# Nanobody substitutions against a Cyclobacteriaceae acyl-ACP thioesterase

The target is an acyl-ACP thioesterase from Cyclobacteriaceae, possibly a single domain of the full protein. Enzymes of this family release fatty acids from acyl carrier protein.

Target sequence: MPINQPFQYSKEFEVLSFQVDPKGNLRWASLGDLLQEVAWKHADSRDFGQALFDKGLVWVLSRFHIEVKKMPRWGDKIRVETAGRGVSKLFALREFSVSDASGNQLAWAMSAWLLLDINSKRPQRPAAVLPSELFDPIADENIVPARVEIPLIQDHHTRIKVLPSDLDMNNHVNNVSYIRWIEDVALSNEFSMSSLRINYLAEALCGEAIDIAATKVGNQTFISGMHEGKGIFAAAIE

Starting nanobody (VHH): QVQLQESGGGLVQAGGSLRLSCAASGNINSLFFMGWYRQAPGKEREFVAAIYLSGITKYADSVKGRFTISRDNAKNTVYLQMNSLKPEDTAVYYCASITRRYWGQGTQVTVSS

Co-folded model of the target and the binder:
């Protein structure tokens, strides 16, 4: 009856000086960078990367849920492990685990990815366009990261401008730049941050102004980013 | 490897309450996403409730408002408080490490009318 689902790919890292905050803890955006890099390397090693791109298909991160028990510090050696966890409707699921050199787990994440047609920008059903032998069984819908619903009333407002340093190699805002903005809101307002849930709703481009608002409800803080009335991201931290 | 040990099941009259416990031991590094499933005779196992390490929770619609999942991270224990029990809640309840698919042996809950 019990079935262990092992991780399928791993990389080791040392936490470097430019990845940490002033207290020497790994920044959330830096953690996001490491997770995405491991996901990319695993996908590429399985022809889910370049081969799909050659067919006009691309994976786009739609939802990310990250839980941190203890952030690693400058100089720590850590191991990031990842595995695909099946498909639920349009979402391909990927789990991550971060552990220290002794094997103690430091952080965990679940991500939901969409497969897009590069030309039409429309999500594709992975089961319809990829060979069936490339998937685990249909995923339990309960492991899918939840949609984040932003409260109607929002309290802490700020505005940022998308800068060249926020962009990735495709001239769109890097997924981790959103995490950086969220962490800055948390630090500026002394909101605690041991978990992050983020929904990536639309792309942002260099030069665009993003209206960021935050509202604390109980133990959670909800953070939204808007550009000209269009939702760019929705997040919750706790 | 992780061992999950459920306790707290039993026989209770409709409208009553029970509290289930799930103690984890062994390689506890798989405890970020824990939960409860249940299986009635002749039916498929169904999701009941789940809790992340942070305390964020999820519930099946059939138990919202009646059941409360919680955890004590210092004791590596997850709890399910079941109130306003109904005969349809009768099942074997399994504790799980959801994405890693570690399961306990189950504990019987029987709700008499």
């Amino acid at each position: 009856m019990p079935i262990n689902q092992p991780f399928q790919y791993s990389k080791e890292f040392e936490v470097l000086s430019f990845q940490v905050d002033p207290k020497g803890n790994l920044r959330w955006a830096s953690l996001g960078d490491l997770l995405q890099e491991v996901a990319w390397k695993h996908a590429d090693s399985r022809d889910f990367g370049q081969a799909l791109f050659d067919k006009g298909l691309v994976w786009v991160l739609s939802r990310f849920h990250i839980e941190v028990k203890k952030m690693p510090r400058w100089g720590d050696k850590i191991r990031v492990e990842t595995a695909g966890r099946g498909v639920s409707k349009l979402f391909a699921l990927r789990e991550f685990s971060v552990s220290d050199a002794s094997g103690n787990q430091l952080a965990w994440a679940m991500s939901a990815w969409l497969l897009l047609d590069i030309n039409s920008k429309r999500p594709q059903r992975p089961a319809a366009v990829l060979p069936s032998e490339l998937f685990d069984p249909i995923a339990d819908e309960n492991i899918v990261p939840a949609r984040v619903e932003i409260p109607l009333i929002q309290d802490h407002h700020t505005r940022i401008k998308v800068l060249p340093s926020d962009l990735d190699m495709n001239n769109h805002v890097n997924n981790v730049s959103y995490i950086r903005w969220i962490e800055d809101v948390a630090l500026s307002n002394e909101f605690s941050m041991s978990s992050l849930r983020i929904n990536y709703l639309a792309e942002a481009l260099c030069g665009e102004a993003i209206d960021i608002a935050a509202t604390k409800v109980g133990n959670q803080t909800f953070i939204s980013g808007m550009h000209e009335g269009k939702g760019i991201f929705a997040a919750a931290i706790e | 490897q992780v061992q999950l040990q459920e306790s707290g099941g039993g026989l209770v009259q409709a409208g009553g309450s029970l509290r289930l416990s799930c103690a984890a031991s062994g390689n506890i590094n798989s405890l970020f996403f824990m939960g409860w499933y249940r299986q009635a005779p002749g039916k498929e196992r169904e999701f009941v409730a789940a809790i992340y390490l942070s305390g964020i929770t999820k519930y099946a619609d059939s138990v919202k408002g009646r059941f409360t999942i919680s955890r004590d991270n210092a004791k590596n224990t997850v709890y399910l408080q079941m109130n306003s029990l109904k005969p349809e809640d009768t099942a074997v309840y399994y504790c799980a490490s959801i994405t890693r698919r570690y399961w306990g042996q189950g504990t019987q809950v029987t709700v008499s009318s």

The site centers on target strands carrying H65, E67, E95, A107, W108 and R197, flanked by loop residues K69, Q105 and D140 and by N142 and I143 in a helix. Numbering is sequential along each chain and follows no antibody scheme.

All structures and binding effects described here are computed, and none has been measured. Each trial is compared with the parent, the best design up to that point.

## Trial 1: F32L

The binder's F32, in CDR1, rests against target E67, K69, Q105, A107 and W108. With F32L in place, predicted binding falls sharply, and the substitution is dropped.

The variant has no reliable pose, so its contacts cannot be read. Leucine is hydrophobic but smaller than phenylalanine, and probably cannot cover the same surface.

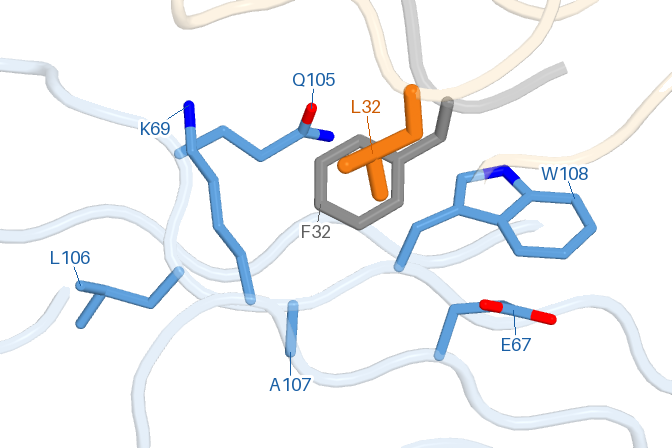
F32L beside target E67, K69, Q105, A107 and W108, with the old side chain gray, the new one orange and the target's residues blue. Each close-up shows one of several predicted models, with close polar atoms joined by dashes; the text goes by what most predictions agree on, which may be fewer bonds.

## Trial 2: S30D + F33L + S54R + R100G

In CDR1, S30 grazes target Q105, and F33 lies against target W108 and I143. S54 in CDR2 hydrogen-bonds to target E67. R100 in CDR3 hydrogen-bonds to target N4 and Q5, touches F7 and sits near the like-charged R85.

When these substitutions enter the parent, modelled binding is greatly weakened, and the set is discarded. No dependable pose emerges, and the loss cannot be assigned to any one change.

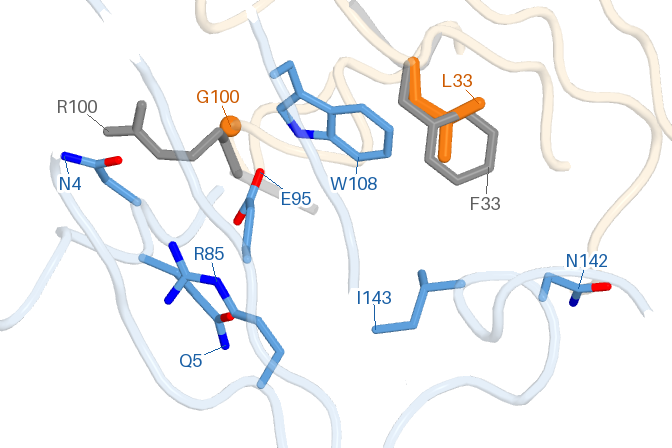
R100G and F33L, with the variant laid onto the earlier design's pose, near target N4, Q5, R85, E95, W108, N142 and I143.

## Trial 3: S30D

Here S30, the CDR1 residue that skims target Q105, changes alone. The S30D variant's predicted affinity is higher than the parent's, and it becomes the new parent.

D30 still only brushes Q105, and the binder's N29 loses a backbone hydrogen bond to that residue, so the contacts do not explain the gain. The result does suggest that S30D was not itself the problem in trial 2.

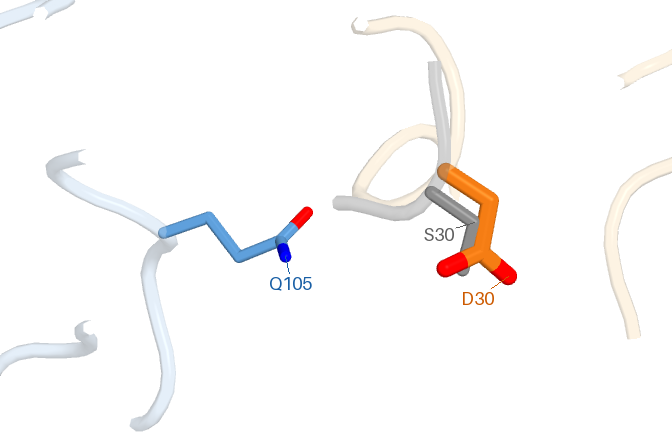
S30D next to target Q105.

## Trial 4: S54T

The binder's S54 hydrogen-bonds to target E67 through both its backbone and its hydroxyl. With S54T in place, computed binding drops steeply, and serine stays.

The variant cannot be placed with confidence. Threonine keeps the hydroxyl and adds only a methyl group, which suggests that the position has little spare room or needs a backbone shape that a branched side chain disfavors.

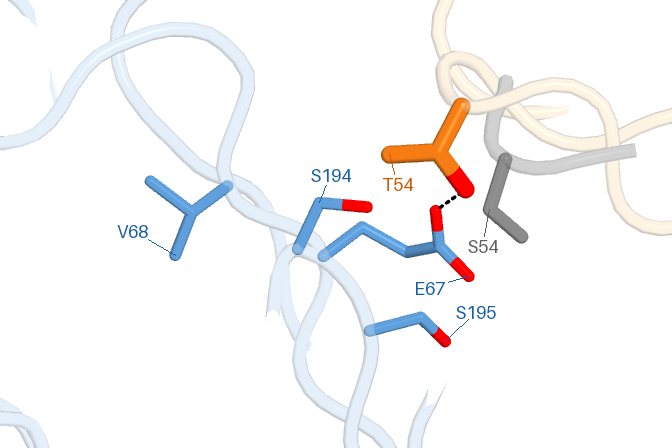
S54T among target E67, V68, S194 and S195.

## Trial 5: N29S + L53G + I56S + R101L

N29 in CDR1 hydrogen-bonds to the backbone of target G103 and leans on Q105. In CDR2, L53 contacts target K69 and I56 contacts target R197. R101 in CDR3 lies against target P2 and Q5. Introducing all four substitutions weakens predicted binding, and the parent is unchanged.

S29 and G53 hardly reach target Q105 and K69. S56 hydrogen-bonds to target E67 instead of touching R197, while the binder's S54 loses its backbone bond to E67. L101 gains packing and a backbone hydrogen bond with target I3. The new contacts may not make up for the thinner CDR2 packing, though no substitution is isolated here.

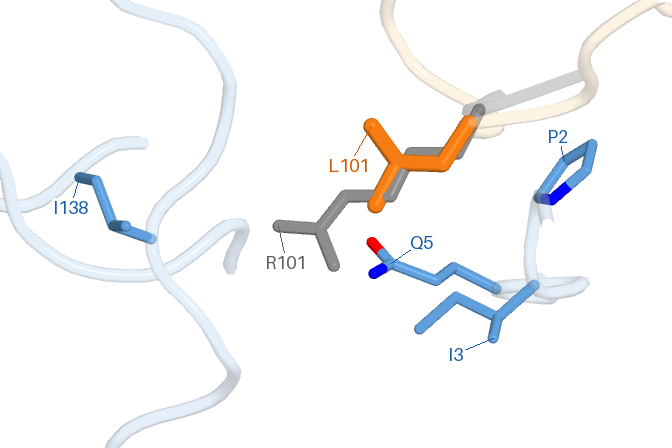
R101L near target P2, I3, Q5 and I138.

## Trial 6: L53W

L53 in CDR2 lies against target K69. The L53W variant's modelled affinity exceeds the parent's, and the substitution is carried forward with S30D.

W53 contacts the same lysine, and no new partner appears. A broad indole ring can cover more of a lysine's aliphatic stem and can interact favorably with its charge, either of which could account for the gain.

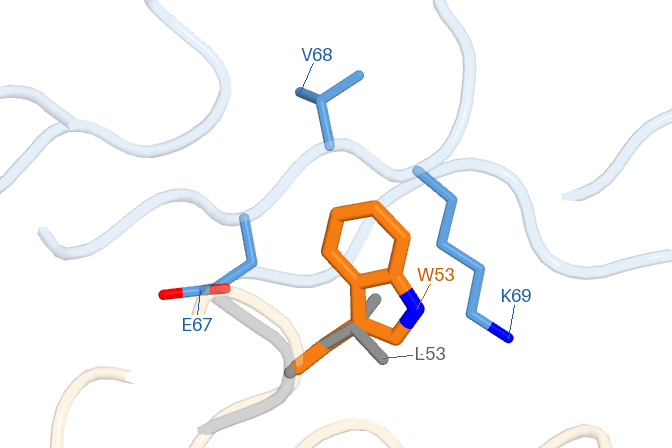
L53W beside target E67, V68 and K69.

## Trial 7: N29F

In this parent, the binder's N29 hydrogen-bonds to the backbones of target G103 and Q105 and rests on Q105. With N29F in place, predicted binding falls a long way, and asparagine is retained.

F29 still touches Q105, but the hydrogen bonds are gone. A bulky nonpolar ring probably fits poorly against this polar loop, and its size may matter as much as the lost bonds.

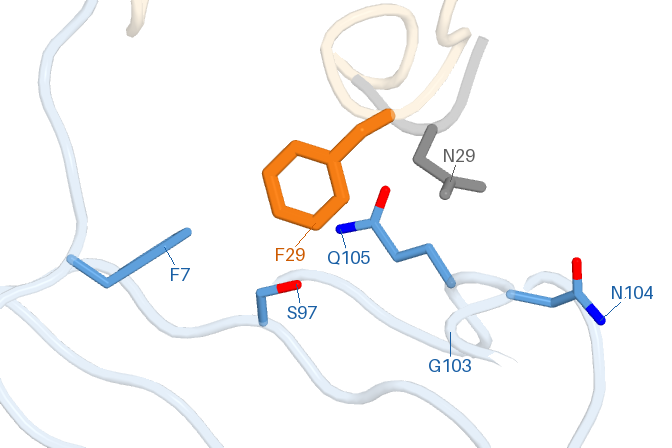
N29F near target F7, S97, G103, N104 and Q105.

## Trial 8: F33I + I56V + I98L + R100P

The binder's F33 now lies against target N142 and I143, I56 contacts target R197, and I98 in CDR3 just reaches target I143. The binder's R100 touches target F7 and forms a salt bridge with E95, but remains close to R85. When the four substitutions are introduced, computed binding improves, and all pass into the new parent.

I33 rests on target W108, L98 takes over the packing on N142 and I143, and V56 stays on R197. P100 makes no lasting contact. The binder's R101 gains a salt bridge with target D140, and its N29 gains a backbone hydrogen bond to target K69.

The hydrophobic side chains may fit together better, and proline may stiffen CDR3 while removing a repulsion from target R85. The credit belongs to the set as a whole.

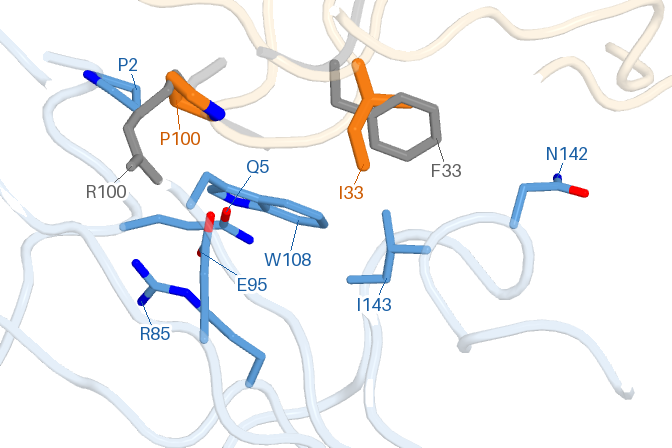
R100P and F33I among target P2, Q5, R85, E95, W108, N142 and I143.

## Trial 9: S54I

S54 in CDR2 still holds target E67 through its backbone and side chain. The S54I variant's predicted affinity is far below the parent's, and it is set aside.

No trustworthy pose is found. Isoleucine removes the hydroxyl and, like threonine, adds a branch close to the backbone. Both results fit a tight position suited to a very small polar residue.

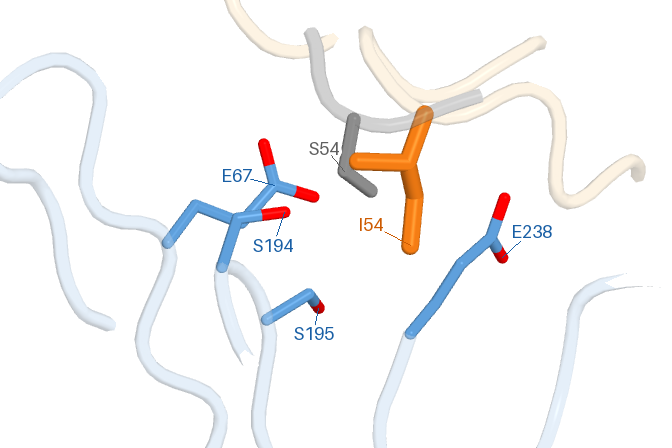
S54I among target E67, S194, S195 and E238.

## Trial 10: V56R

V56 in CDR2 sits against target R197. With V56R in place, modelled binding falls, and valine is kept.

R56 still contacts R197 but brings a positive charge next to it, and repulsion is the likely cost. The binder also loses the hydrogen bonds from N29 to target K69 and from K58 to target V144, although its L98 picks up contact with target D140.

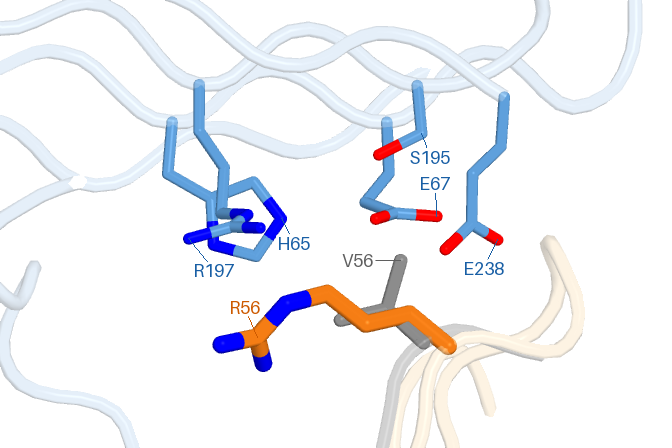
V56R near target H65, E67, S195, R197 and E238.

## Trial 11: S54D + G55S + K58N + L98R

In CDR2, S54 bonds to target E67, G55 grazes target E238, and K58 hydrogen-bonds to the backbones of target N142 and V144. L98 in CDR3 covers target N142 and I143. When these substitutions enter the parent, predicted binding is severely weakened, and none is kept.

The variant lacks a credible pose. Aspartate would put a negative charge beside target E67, asparagine has less reach than lysine, and arginine would bring a charge onto target I143. Any of these could contribute.

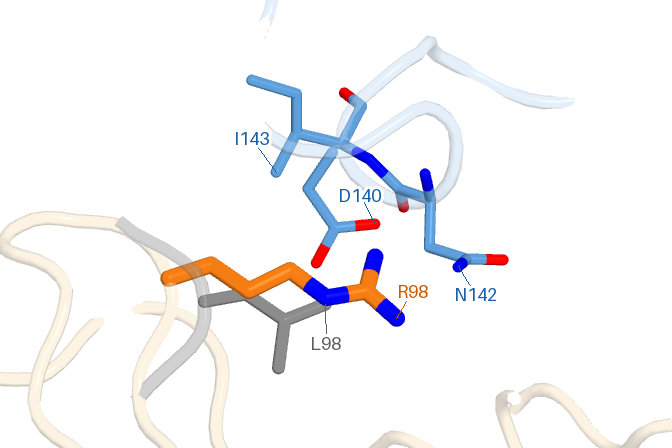
L98R, with the variant laid onto the earlier design's pose, near target D140, N142 and I143.

## Trial 12: F32L

This substitution returns in the current parent, where the binder's F32 still spans target E67, K69, Q105, A107 and W108. The variant's computed affinity is much lower than the parent's, so phenylalanine stays.

This time there is a pose to inspect. L32 keeps target K69, Q105 and W108 but loses E67 and A107, and the binder's V56 comes away from target R197. Added packing of framework Y37 on target D140 evidently does not compensate. The result supports the inference that the full ring is needed to fill this space.

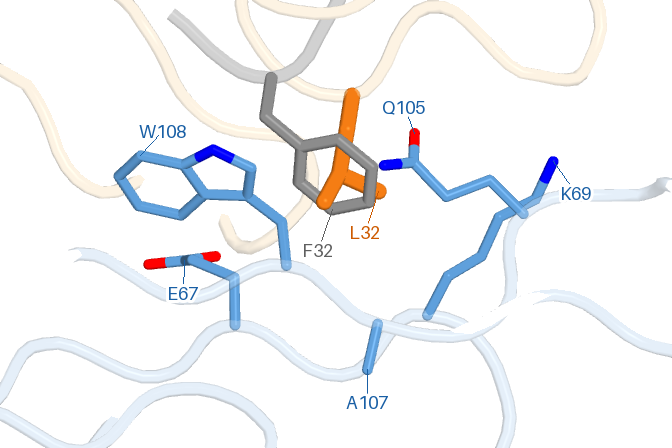
F32L beside target E67, K69, Q105, A107 and W108.

## Trial 13: N29S

The binder's N29 now engages the target only through a backbone hydrogen bond to K69. With N29S in place, predicted binding stays about level, and the parent is retained.

S29 makes the same bond, which needs no particular side chain. Taken with N29F, this suggests that the position accepts small polar residues and that bulk is the greater hazard.

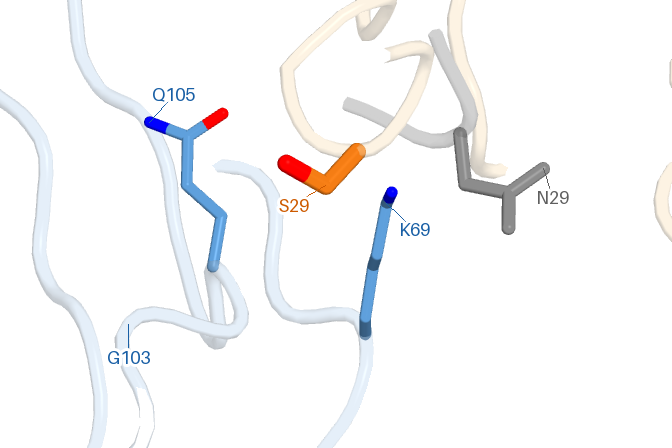
N29S near target K69, G103 and Q105.

## Trial 14: I33G + W53E + T99S + R101K

The binder's I33 rests on target W108, and its W53 on target V68 and K69. In CDR3, T99 hydrogen-bonds to target E95 and touches I143, while R101 pairs with target D140. Introducing these substitutions weakens modelled binding greatly, and the set is rejected.

The pose shifts. G33 has no steady contact, E53 touches only target K69, and S99 moves to target W108 and loses the E95 bond. K101 forms no salt bridge and merely skims target N4, Q5 and E141. The binder's Y37 trades target D140 for E141, while its F47 and K58 lose their contacts with target N142. Shrinking several side chains at once probably unseats the binder, but their separate effects are unknown.

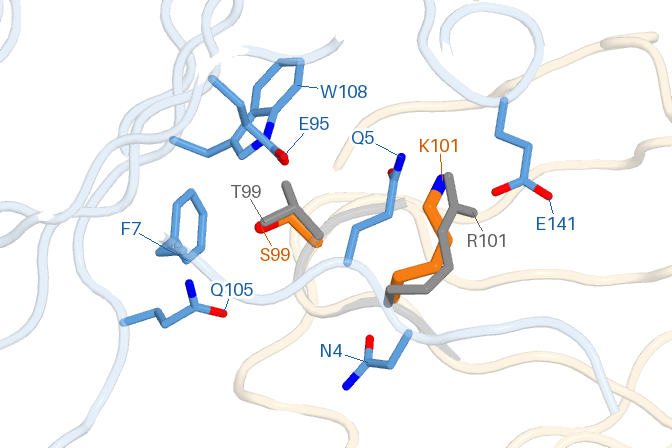
T99S and R101K, with the old binder laid onto the new pose, near target N4, Q5, F7, E95, Q105, W108 and E141.

## The resulting design

The best design overall comes from trial 8 and carries S30D + F33I + L53W + I56V + I98L + R100P. It is predicted to bind far better than the starting nanobody, with a confidently modelled interface.

Final sequence: QVQLQESGGGLVQAGGSLRLSCAASGNINDLFIMGWYRQAPGKEREFVAAIYWSGVTKYADSVKGRFTISRDNAKNTVYLQMNSLKPEDTAVYYCASLTPRYWGQGTQVTVSS

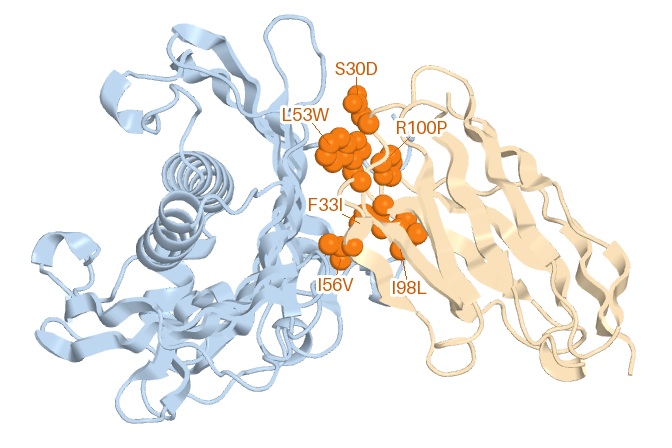
The whole final complex, with the target pale blue, the binder pale orange and the side chains that differ from the start as orange spheres.

## What this target wants from a binder

The predictions favor aromatic cover over the target surface around E67, K69 and W108. On the binder, that means phenylalanine at 32 and tryptophan at 53, alongside the untested Y52. They also favor serine at 54, bonded to target E67, since every variant that replaces it loses a reliable pose.

The favored design has aliphatic side chains at binder positions 33, 56 and 98, facing target W108, R197 and I143 respectively, and proline at 100. These are supported only as a group. Aspartate at 30 is favored for reasons that remain unclear, and position 29 takes asparagine or serine.

The modelled polar contacts worth preserving run from binder T99 to target E95, from Y37 and R101 to target D140, and from K58 to the target backbone at N142 and V144, though none is tested alone. The predictions argue against leucine at binder position 32, anything larger than serine at 54, a bulky ring at 29, a positive charge at 56, and trimming several interface side chains at once.